# Fitting a minibinder to Crithidia fasciculata ribonuclease H

The binder covers the C-terminal helix, a neighbouring strand and nearby loops of its target, the RNase H type-1 domain of ribonuclease H from Crithidia fasciculata.

Target sequence: SSVPQVVYVDGACSHNGTPKARAGYGGFYGSTSDSRNFSLPVPITEAQTNNRGEMRAVIHCIVQGFVDAGVPPAALGTSHCVEPDWELSELPQPLRRLVIYTDSRYVIDGLTRYALKWVANGFKLASKEPVLNQDLWRQLIRLRDAYNTRYAEQQHWAAATCSHASTRVPAASQSKRFHTHNTRNDETEGIELRHVKGHSNDYGNEMADVLAVAGAR

Starting minibinder: MPKLSKKESLALVETIKRHFKPYKDNPEYRERMKNALEYAIERLKGFSSGSSGFTEEERKELLKV

Predicted complex (target, then binder):
Amino acid sequence: SSVPQVVYVDGACSHNGTPKARAGYGGFYGSTSDSRNFSLPVPITEAQTNNRGEMRAVIHCIVQGFVDAGVPPAALGTSHCVEPDWELSELPQPLRRLVIYTDSRYVIDGLTRYALKWVANGFKLASKEPVLNQDLWRQLIRLRDAYNTRYAEQQHWAAATCSHASTRVPAASQSKRFHTHNTRNDETEGIELRHVKGHSNDYGNEMADVLAVAGAR
Amino acid sequence: MPKLSKKESLALVETIKRHFKPYKDNPEYRERMKNALEYAIERLKGFSSGSSGFTEEERKELLKV
């Protein structure tokens, strides 16, 4: 398997909660010279909130992951509420495992705690009120699922291709394998969100914050 | 908010110009881009009046939209 792609993301919003709010988002791929680093405004026609910036930053990284594997941007769906419409029978490059650091519990909790429920109930809260930011949640969940599904197929195919070349050891002698274990840090999913504390001494998070704040100017 | 080295500040300027370029025909986005560029320049580590930082000529060039 390839080395995971690590990226730090952040959202920002100046004058939050006022009519003058300006939101932006940024991402840092680990080097200031990486051409994939980004600093962008939340589109001026959308609600200007920090949470929308945080969501758009993660969406951007997933789209970049597909683009890095050779998916044309047009194939990923281009509009805010339109689901991606693609069939990816083969890619010029394999998808990389994507590790995204964010300080947004809103994004992490939405994707890890609430997404399945929202998809099942049509994006409604217990109060029956619509979930805020549904347009971005639908896009984000769809992209995350597509990435994970394609990555899993890729990993399954890679394992099957290598199965004959691996030593077939009788179950008794190999049953324990002594649990020499997970050589991949439990890399079964294509996308991993990791929480990083905002305003920590983490250089990657600090650079993502700078990029997000710049985008929010 | 951390201050940036000159290398980091220049890299941020390039990043901003690259990502805002598609929006150059929208006056509001041009204003946002200019604000973002000023932010990047003003974050320069060690900048102070008259000692180090970007010269006026460098600043004018970096702020070109």

All structures and changes in binding described here come from computation, not experiment. Every swap is in the binder, and each mutant is built on and compared with the current lead, the best design so far.

## Asn35 to Asp

What does this added negative charge in helix 2 do?

Result: The mutant ranks worse. Asn35 lies against target Arg217 and hydrogen-bonds to its backbone, whereas Asp hardly reaches it. The amide's hydrogen-bond donor, which Asp lacks, probably matters.

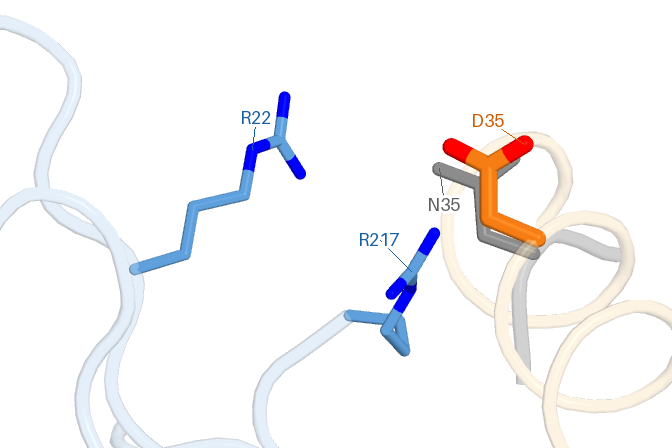
Asn35 to Asp near target Arg22 and Arg217, with the old side chain gray, the new one orange and target residues blue. Only one of the repeated predictions is pictured each time, with dashes for its possible hydrogen bonds; some don't hold up in repeat predictions, and the text doesn't count them.

## Pro2 to Ile

How does a branched side chain fare in the N-terminal loop?

Result: It ranks better, and this mutant becomes the current lead. Pro2 touches target Val210, while Ile meets Asn201, Tyr203 and Glu206 instead. Binder Leu4 also reaches Tyr203, suggesting a snugger fit around that ring.

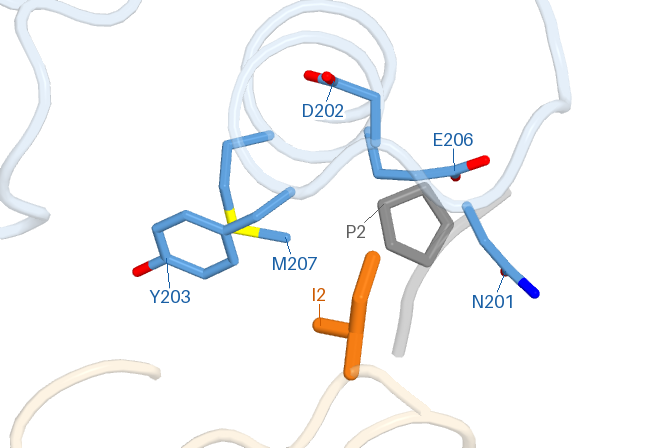
Pro2 to Ile near target Asn201, Tyr203 and Glu206, with the old binder overlaid on the new pose.

## His19 to Ser, Arg32 to Met

What follows from a smaller residue in helix 1 and a lost charge in helix 2?

Result: The ranking barely moves, so the current lead stays. Ser19 shifts a hydrogen bond from the backbone of target Asn37 to that of Ser39. Met32 avoids a like charge beside target Arg22 but forfeits backbone bonds to Gly215 and Arg217, effects that may cancel.

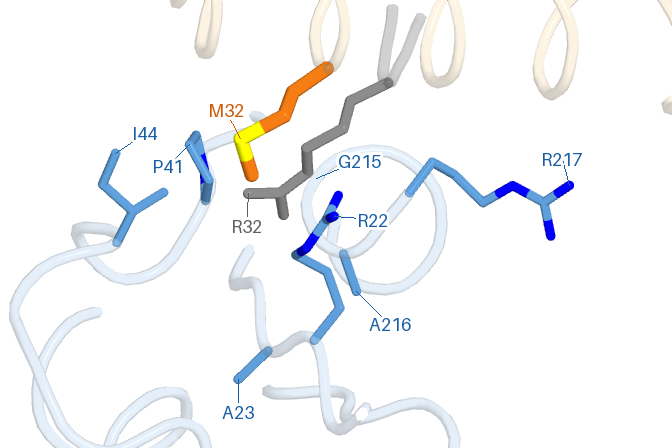
Arg32 to Met among target Arg22, Pro41, Ile44 and Arg217.

## His19 to Ser, Ser48 to Ala

Does Ser19 make a difference alongside a loop swap?

Result: No real change is predicted, and neither swap is kept. Ser19 again bonds to the backbone of target Ser39, while neither residue at position 48 makes lasting contact.

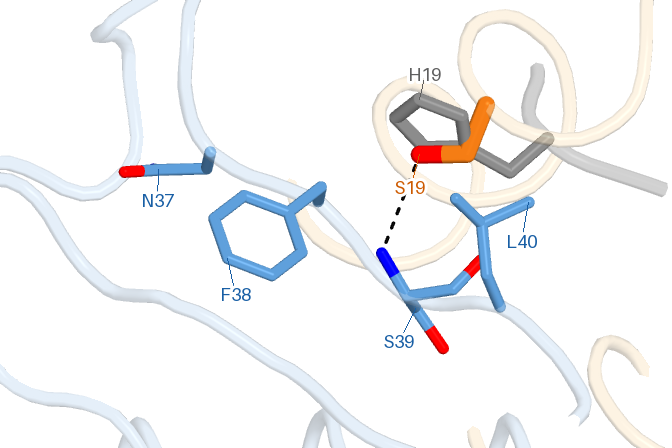
His19 to Ser beside target Asn37 through Leu40.

## Ile2 to Val, His19 to Ser

What if Ser19 accompanies a shorter side chain at position 2?

Result: This mutant ranks about level with the current lead, which stays. Val2 keeps target Glu206 and trades Asn201 and Tyr203 for Met207, so either branched residue seems acceptable.

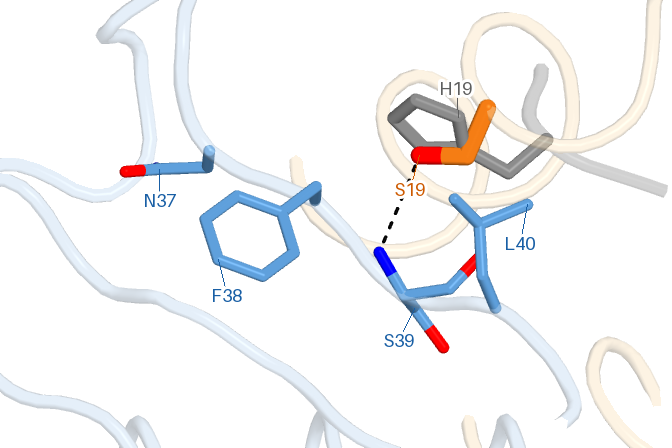
His19 to Ser with target Phe38, Ser39 and Leu40.

## His19 to Asn, Arg32 to Met

How does an amide at position 19 pair with Met32?

Result: The pair is expected to be neutral and is not kept. Asn19 retains histidine's contacts with target Phe38 through Leu40 and bonds to the Ser39 backbone. Met32 again exchanges hydrogen bonds for nonpolar contact with target Pro41 and Ile44.

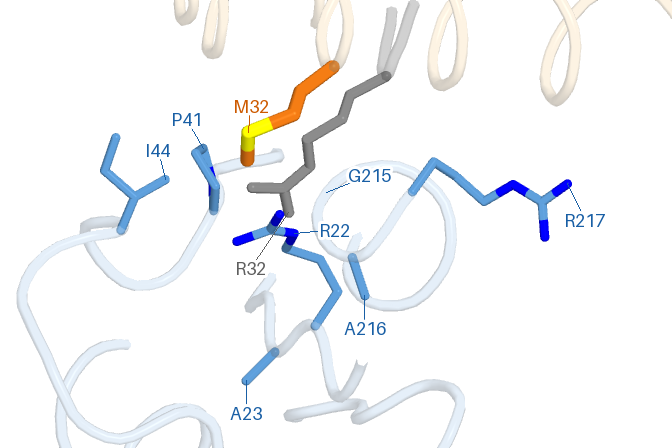
Arg32 to Met near target Arg22, Pro41 and Ile44.

## Phe47 to Ser, Thr55 to Ser

What do serines in helix 2 and the following loop do?

Result: They are expected to hurt. Phe47 rests against target Met207, a contact Ser loses. Position 55 has no stable contact either way, making the missing ring the likelier cause.

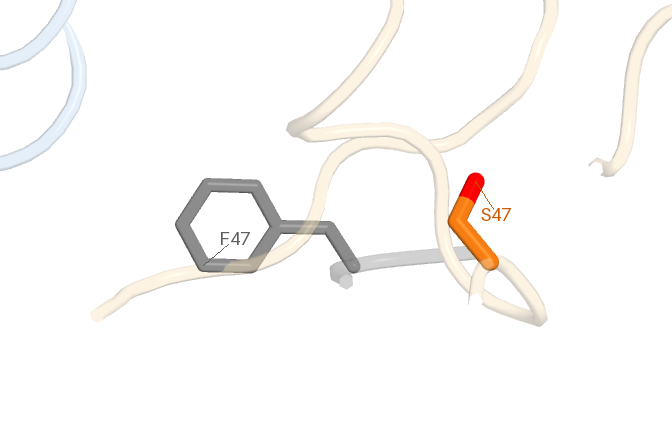
Phe47 to Ser, with the old binder overlaid on the new pose and no target residue close enough to draw.

## Ala11 to Gly, His19 to Ser

What happens when both of these helix 1 residues shrink?

Result: The mutant ranks slightly better and becomes the current lead. Gly11 only grazes target Thr32, which Ala touched, and binder Glu8 gains a backbone hydrogen bond there. Ser19 bonds to target Ser39 as before, and binder Phe20 and Tyr29 engage target Pro41 and Ile44. Neither swap can be credited alone.

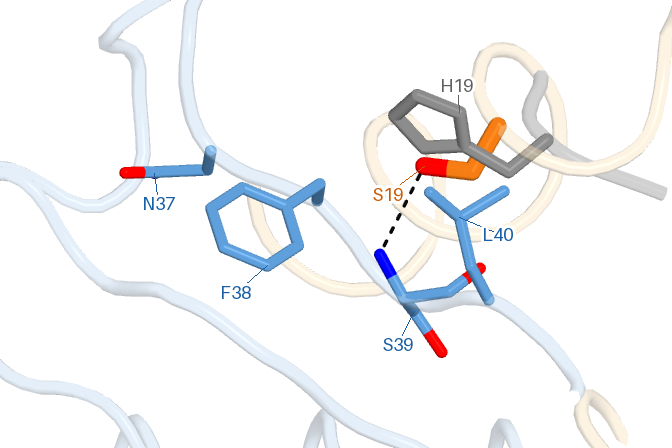
His19 to Ser alongside target Asn37 through Leu40.

## Glu28 to Tyr, Tyr39 to Gln

What comes of relocating a tyrosine along helix 2?

Result: The swaps are expected to help slightly, and both are carried forward. Tyr28 keeps glutamate's contact with target Ile44 and also leans on and hydrogen-bonds to Arg22. Gln39 gives up target Val210, Val213 and Ala214 but still touches Arg217.

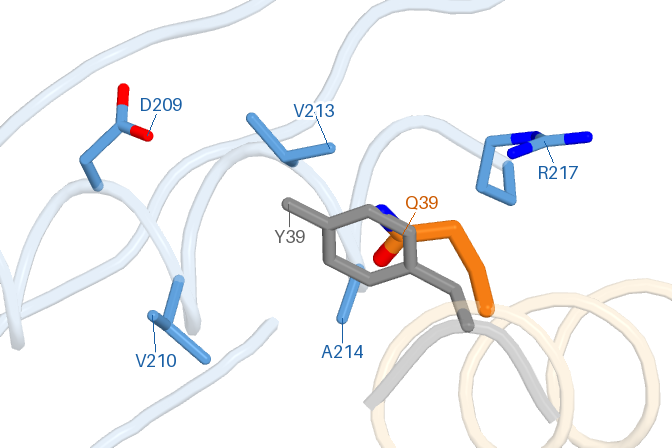
Tyr39 to Gln facing target Val210, Val213, Ala214 and Arg217.

## Tyr23 to Leu, Arg32 to Met

How does Met32 fare with a leucine in helix 1?

Result: This combination ranks worse. Leu23 reaches target Pro41, where Tyr only brushed Leu40, but Met32 loses the backbone bonds to target Ala23, Gly215 and Arg217. This time it gains no contact with Pro41 or Ile44, which may leave the loss uncompensated.

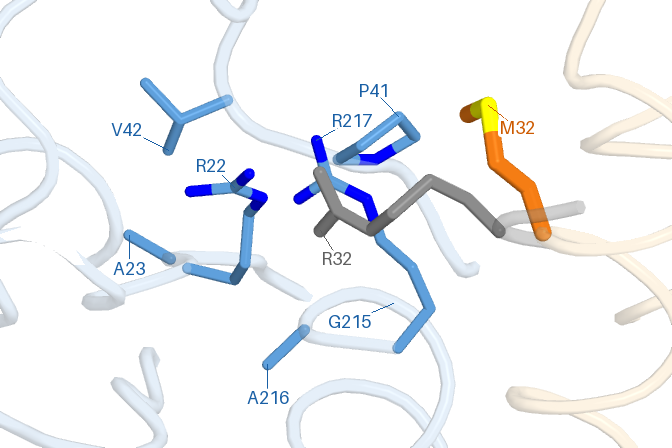
Arg32 to Met near target Ala23, Gly215 and Arg217.

## Ser19 to Trp, Tyr28 to Val

What about more bulk in helix 1 and less in helix 2?

Result: The mutant ranks far worse. Trp19 adds contact with target Phe38 and His60, but Val28 loses Arg22 and Ile44, and binder Phe20 and Tyr29 leave target Pro41. Crowding by Trp, the missing tyrosine or both could be responsible.

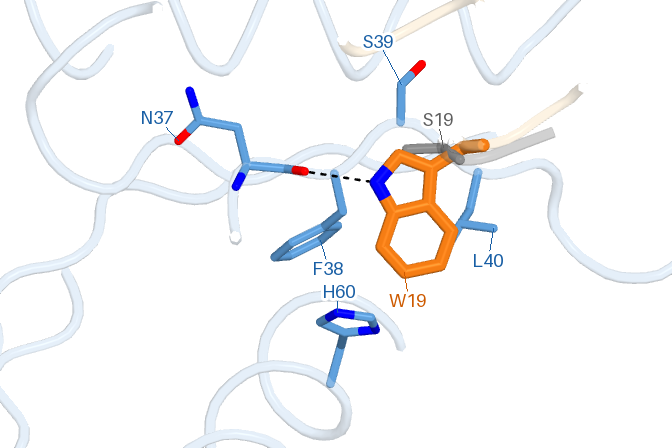
Ser19 to Trp beside target Phe38, Leu40 and His60.

## Ile2 to Tyr, Asn35 to Asp

How does an aromatic loop residue combine with Asp35?

Result: Together they are expected to hurt greatly. Tyr2 adds backbone bonds to target Asn201 and Tyr203, and Asp35 trades target Arg217 for a salt bridge with Arg22. Asp35 is already unfavorable alone, but the contacts do not explain so large a drop.

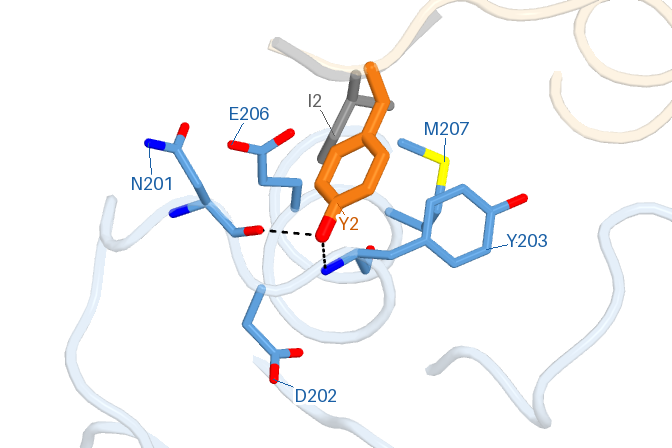
Ile2 to Tyr among target Asn201, Asp202, Tyr203 and Glu206.

## Phe20 to Tyr, Gln39 to Lys

Do a hydroxyl in helix 1 and a positive charge in helix 2 matter?

Result: The ranking holds steady, and the current lead stays. Either ring at position 20 touches target Pro41. Lys39 reaches target Val213 but puts a like charge near Arg217.

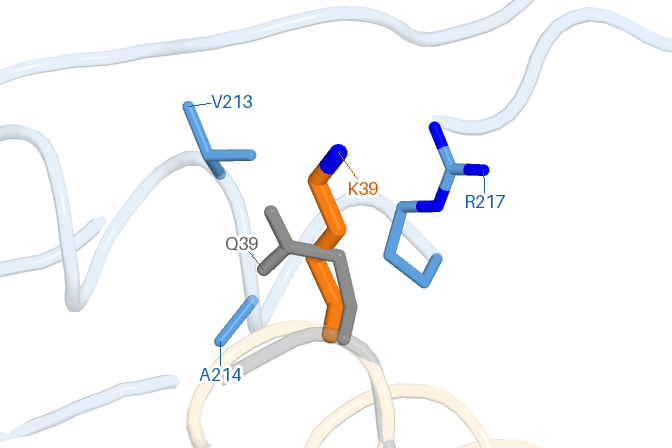
Gln39 to Lys near target Val213, Ala214 and Arg217.

## Phe20 to Tyr, Phe47 to Ser

What if Tyr20 is paired with Ser47?

Result: The pair ranks worse. Tyr20 preserves contact with target Pro41, while Ser47 abandons Glu206, Met207 and Val210. As in the earlier Ser47 mutant, uncovering the target helix is the probable cost.

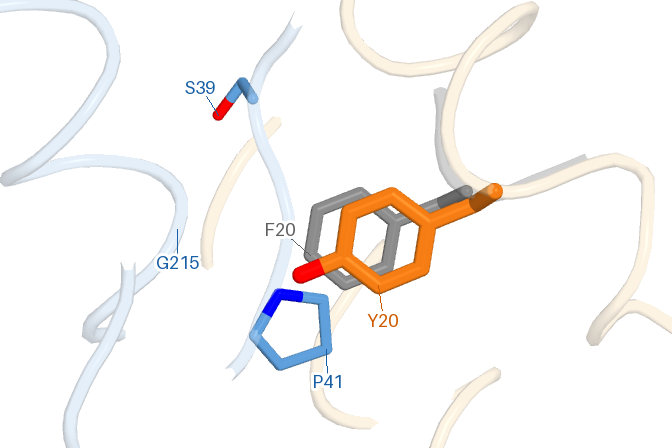
Phe20 to Tyr near target Ser39, Pro41 and Gly215.

## Gln39 to Tyr

What does restoring this helix 2 tyrosine do?

Result: Little difference is predicted, so Gln39 stays. Tyr regains target Val213 and Ala214 without evident benefit, which points to Tyr28 as the source of the earlier slight gain.

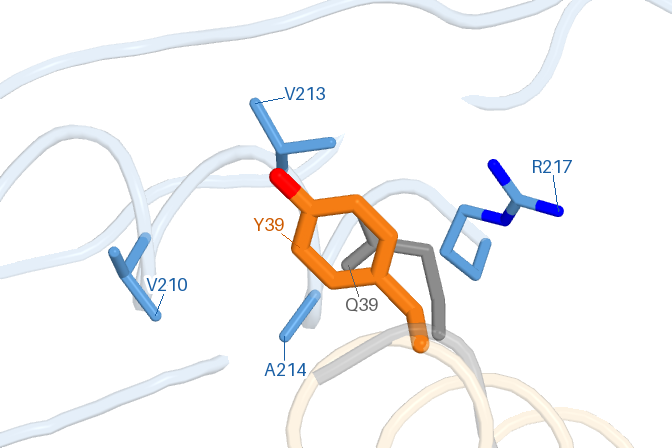
Gln39 to Tyr facing target Val213, Ala214 and Arg217.

## Tyr28 to Ile, Phe47 to Arg

How does helix 2 fare without these rings?

Result: The swaps are expected to hurt. Ile28 keeps target Ile44 but loses Arg22. Arg47 forms a salt bridge with target Glu206, but binder Arg43 loses its own, and phenylalanine's nonpolar contacts vanish. Either swap could contribute.

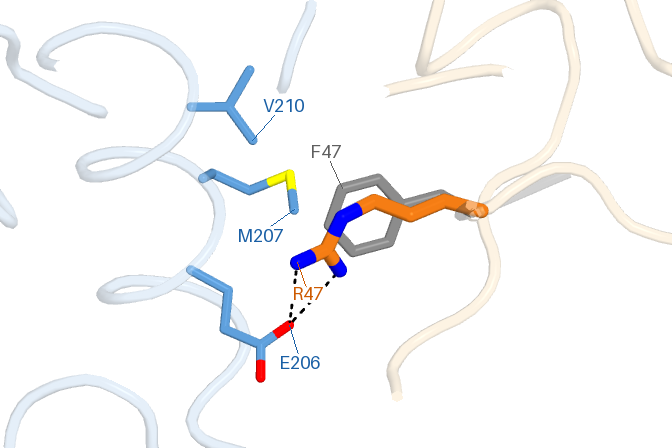
Phe47 to Arg beside target Glu206, Met207 and Val210.

## Thr15 to Met, Arg32 to Thr

What follows from a longer residue in helix 1 and a shorter one in helix 2?

Result: This mutant ranks worse. Met15 trades target Leu211 for Ser39. Thr32 hydrogen-bonds to target Arg22 and Arg217 but seems too short to bridge the backbones of Ala23 and Gly215. The two effects cannot be separated.

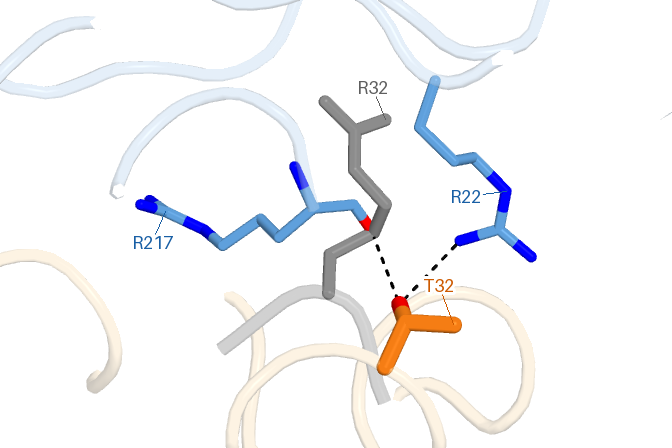
Arg32 to Thr near target Arg22 and Arg217, with the old binder overlaid on the new pose.

## Met33 to Leu, Gln39 to Tyr

Does Tyr39 behave differently with another helix 2 swap?

Result: The ranking is essentially unchanged, and neither swap is kept. Position 33 has no persistent target contact before or after, and Tyr39 again recovers target Val213 and Ala214.

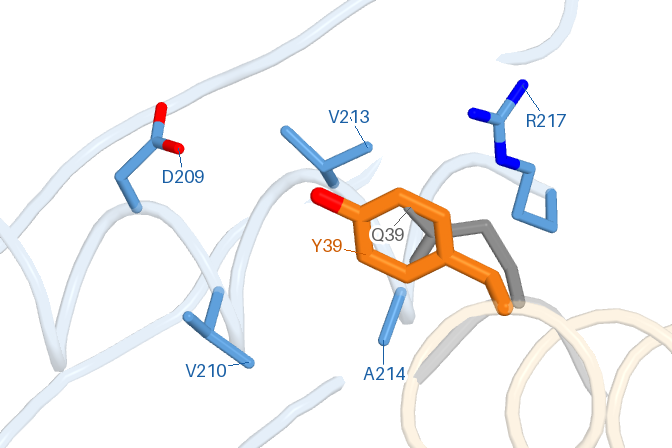
Gln39 to Tyr alongside target Val210, Val213, Ala214 and Arg217.

## Arg32 to Val, Asn35 to His

What happens when neighbouring turns of helix 2 change together?

Result: The change is expected to hurt. Val32 still touches target Arg217, but its side chain cannot hydrogen-bond, and His35 loses asparagine's hold on that residue. The missing bonds to the target backbone are a plausible cause.

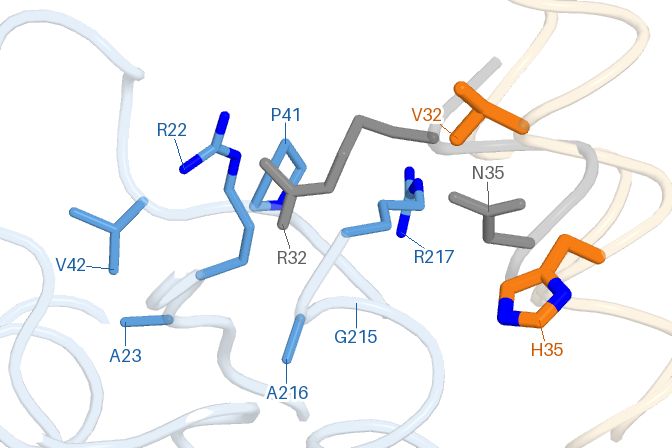
Arg32 to Val and Asn35 to His near target Ala23, Gly215 and Arg217.

## The final design

The best design carries Pro2 to Ile, Ala11 to Gly, His19 to Ser, Glu28 to Tyr and Tyr39 to Gln. It ranks far better than the start, and its interface is predicted with confidence.

Final sequence: MIKLSKKESLGLVETIKRSFKPYKDNPYYRERMKNALEQAIERLKGFSSGSSGFTEEERKELLKV

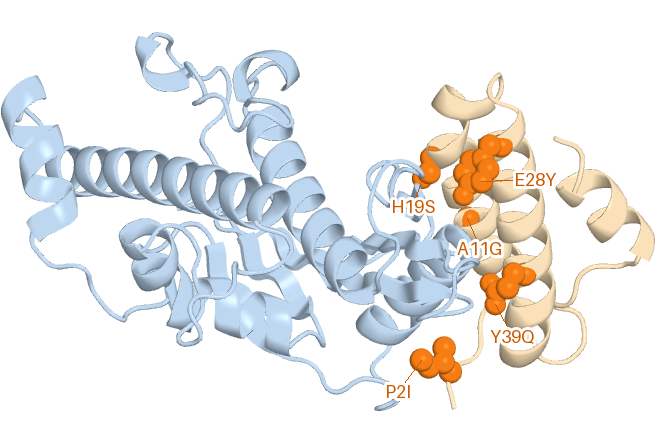
The final complex, with the target pale blue, the binder pale orange and side chains that differ from the start as orange spheres.

## What this target wants from a binder

Along the target's C-terminal helix, the predictions favor nonpolar cover: a branched residue such as Ile at binder position 2, near target Tyr203, and Phe47 over target Met207 and Val210. Binder Arg43, never varied, adds salt bridges to target Glu206 and Asp209.

Around target Arg22 and Arg217, they favor hydrogen bonding. Binder Arg32 and Asn35 reach the target backbone, despite arginine's like charge, and Tyr28 spans target Arg22 and Ile44. Against the target strand, binder position 19 accepts Ser, Asn or His. Binder position 39 tolerates Gln, Tyr or Lys, and position 20 takes Phe or Tyr.

The predictions disfavor Asp35. On the weaker evidence of paired swaps, they also disfavor removing the rings at binder positions 28 and 47, shortening Arg32 to Thr or Val, and placing large aromatics at positions 2 and 19.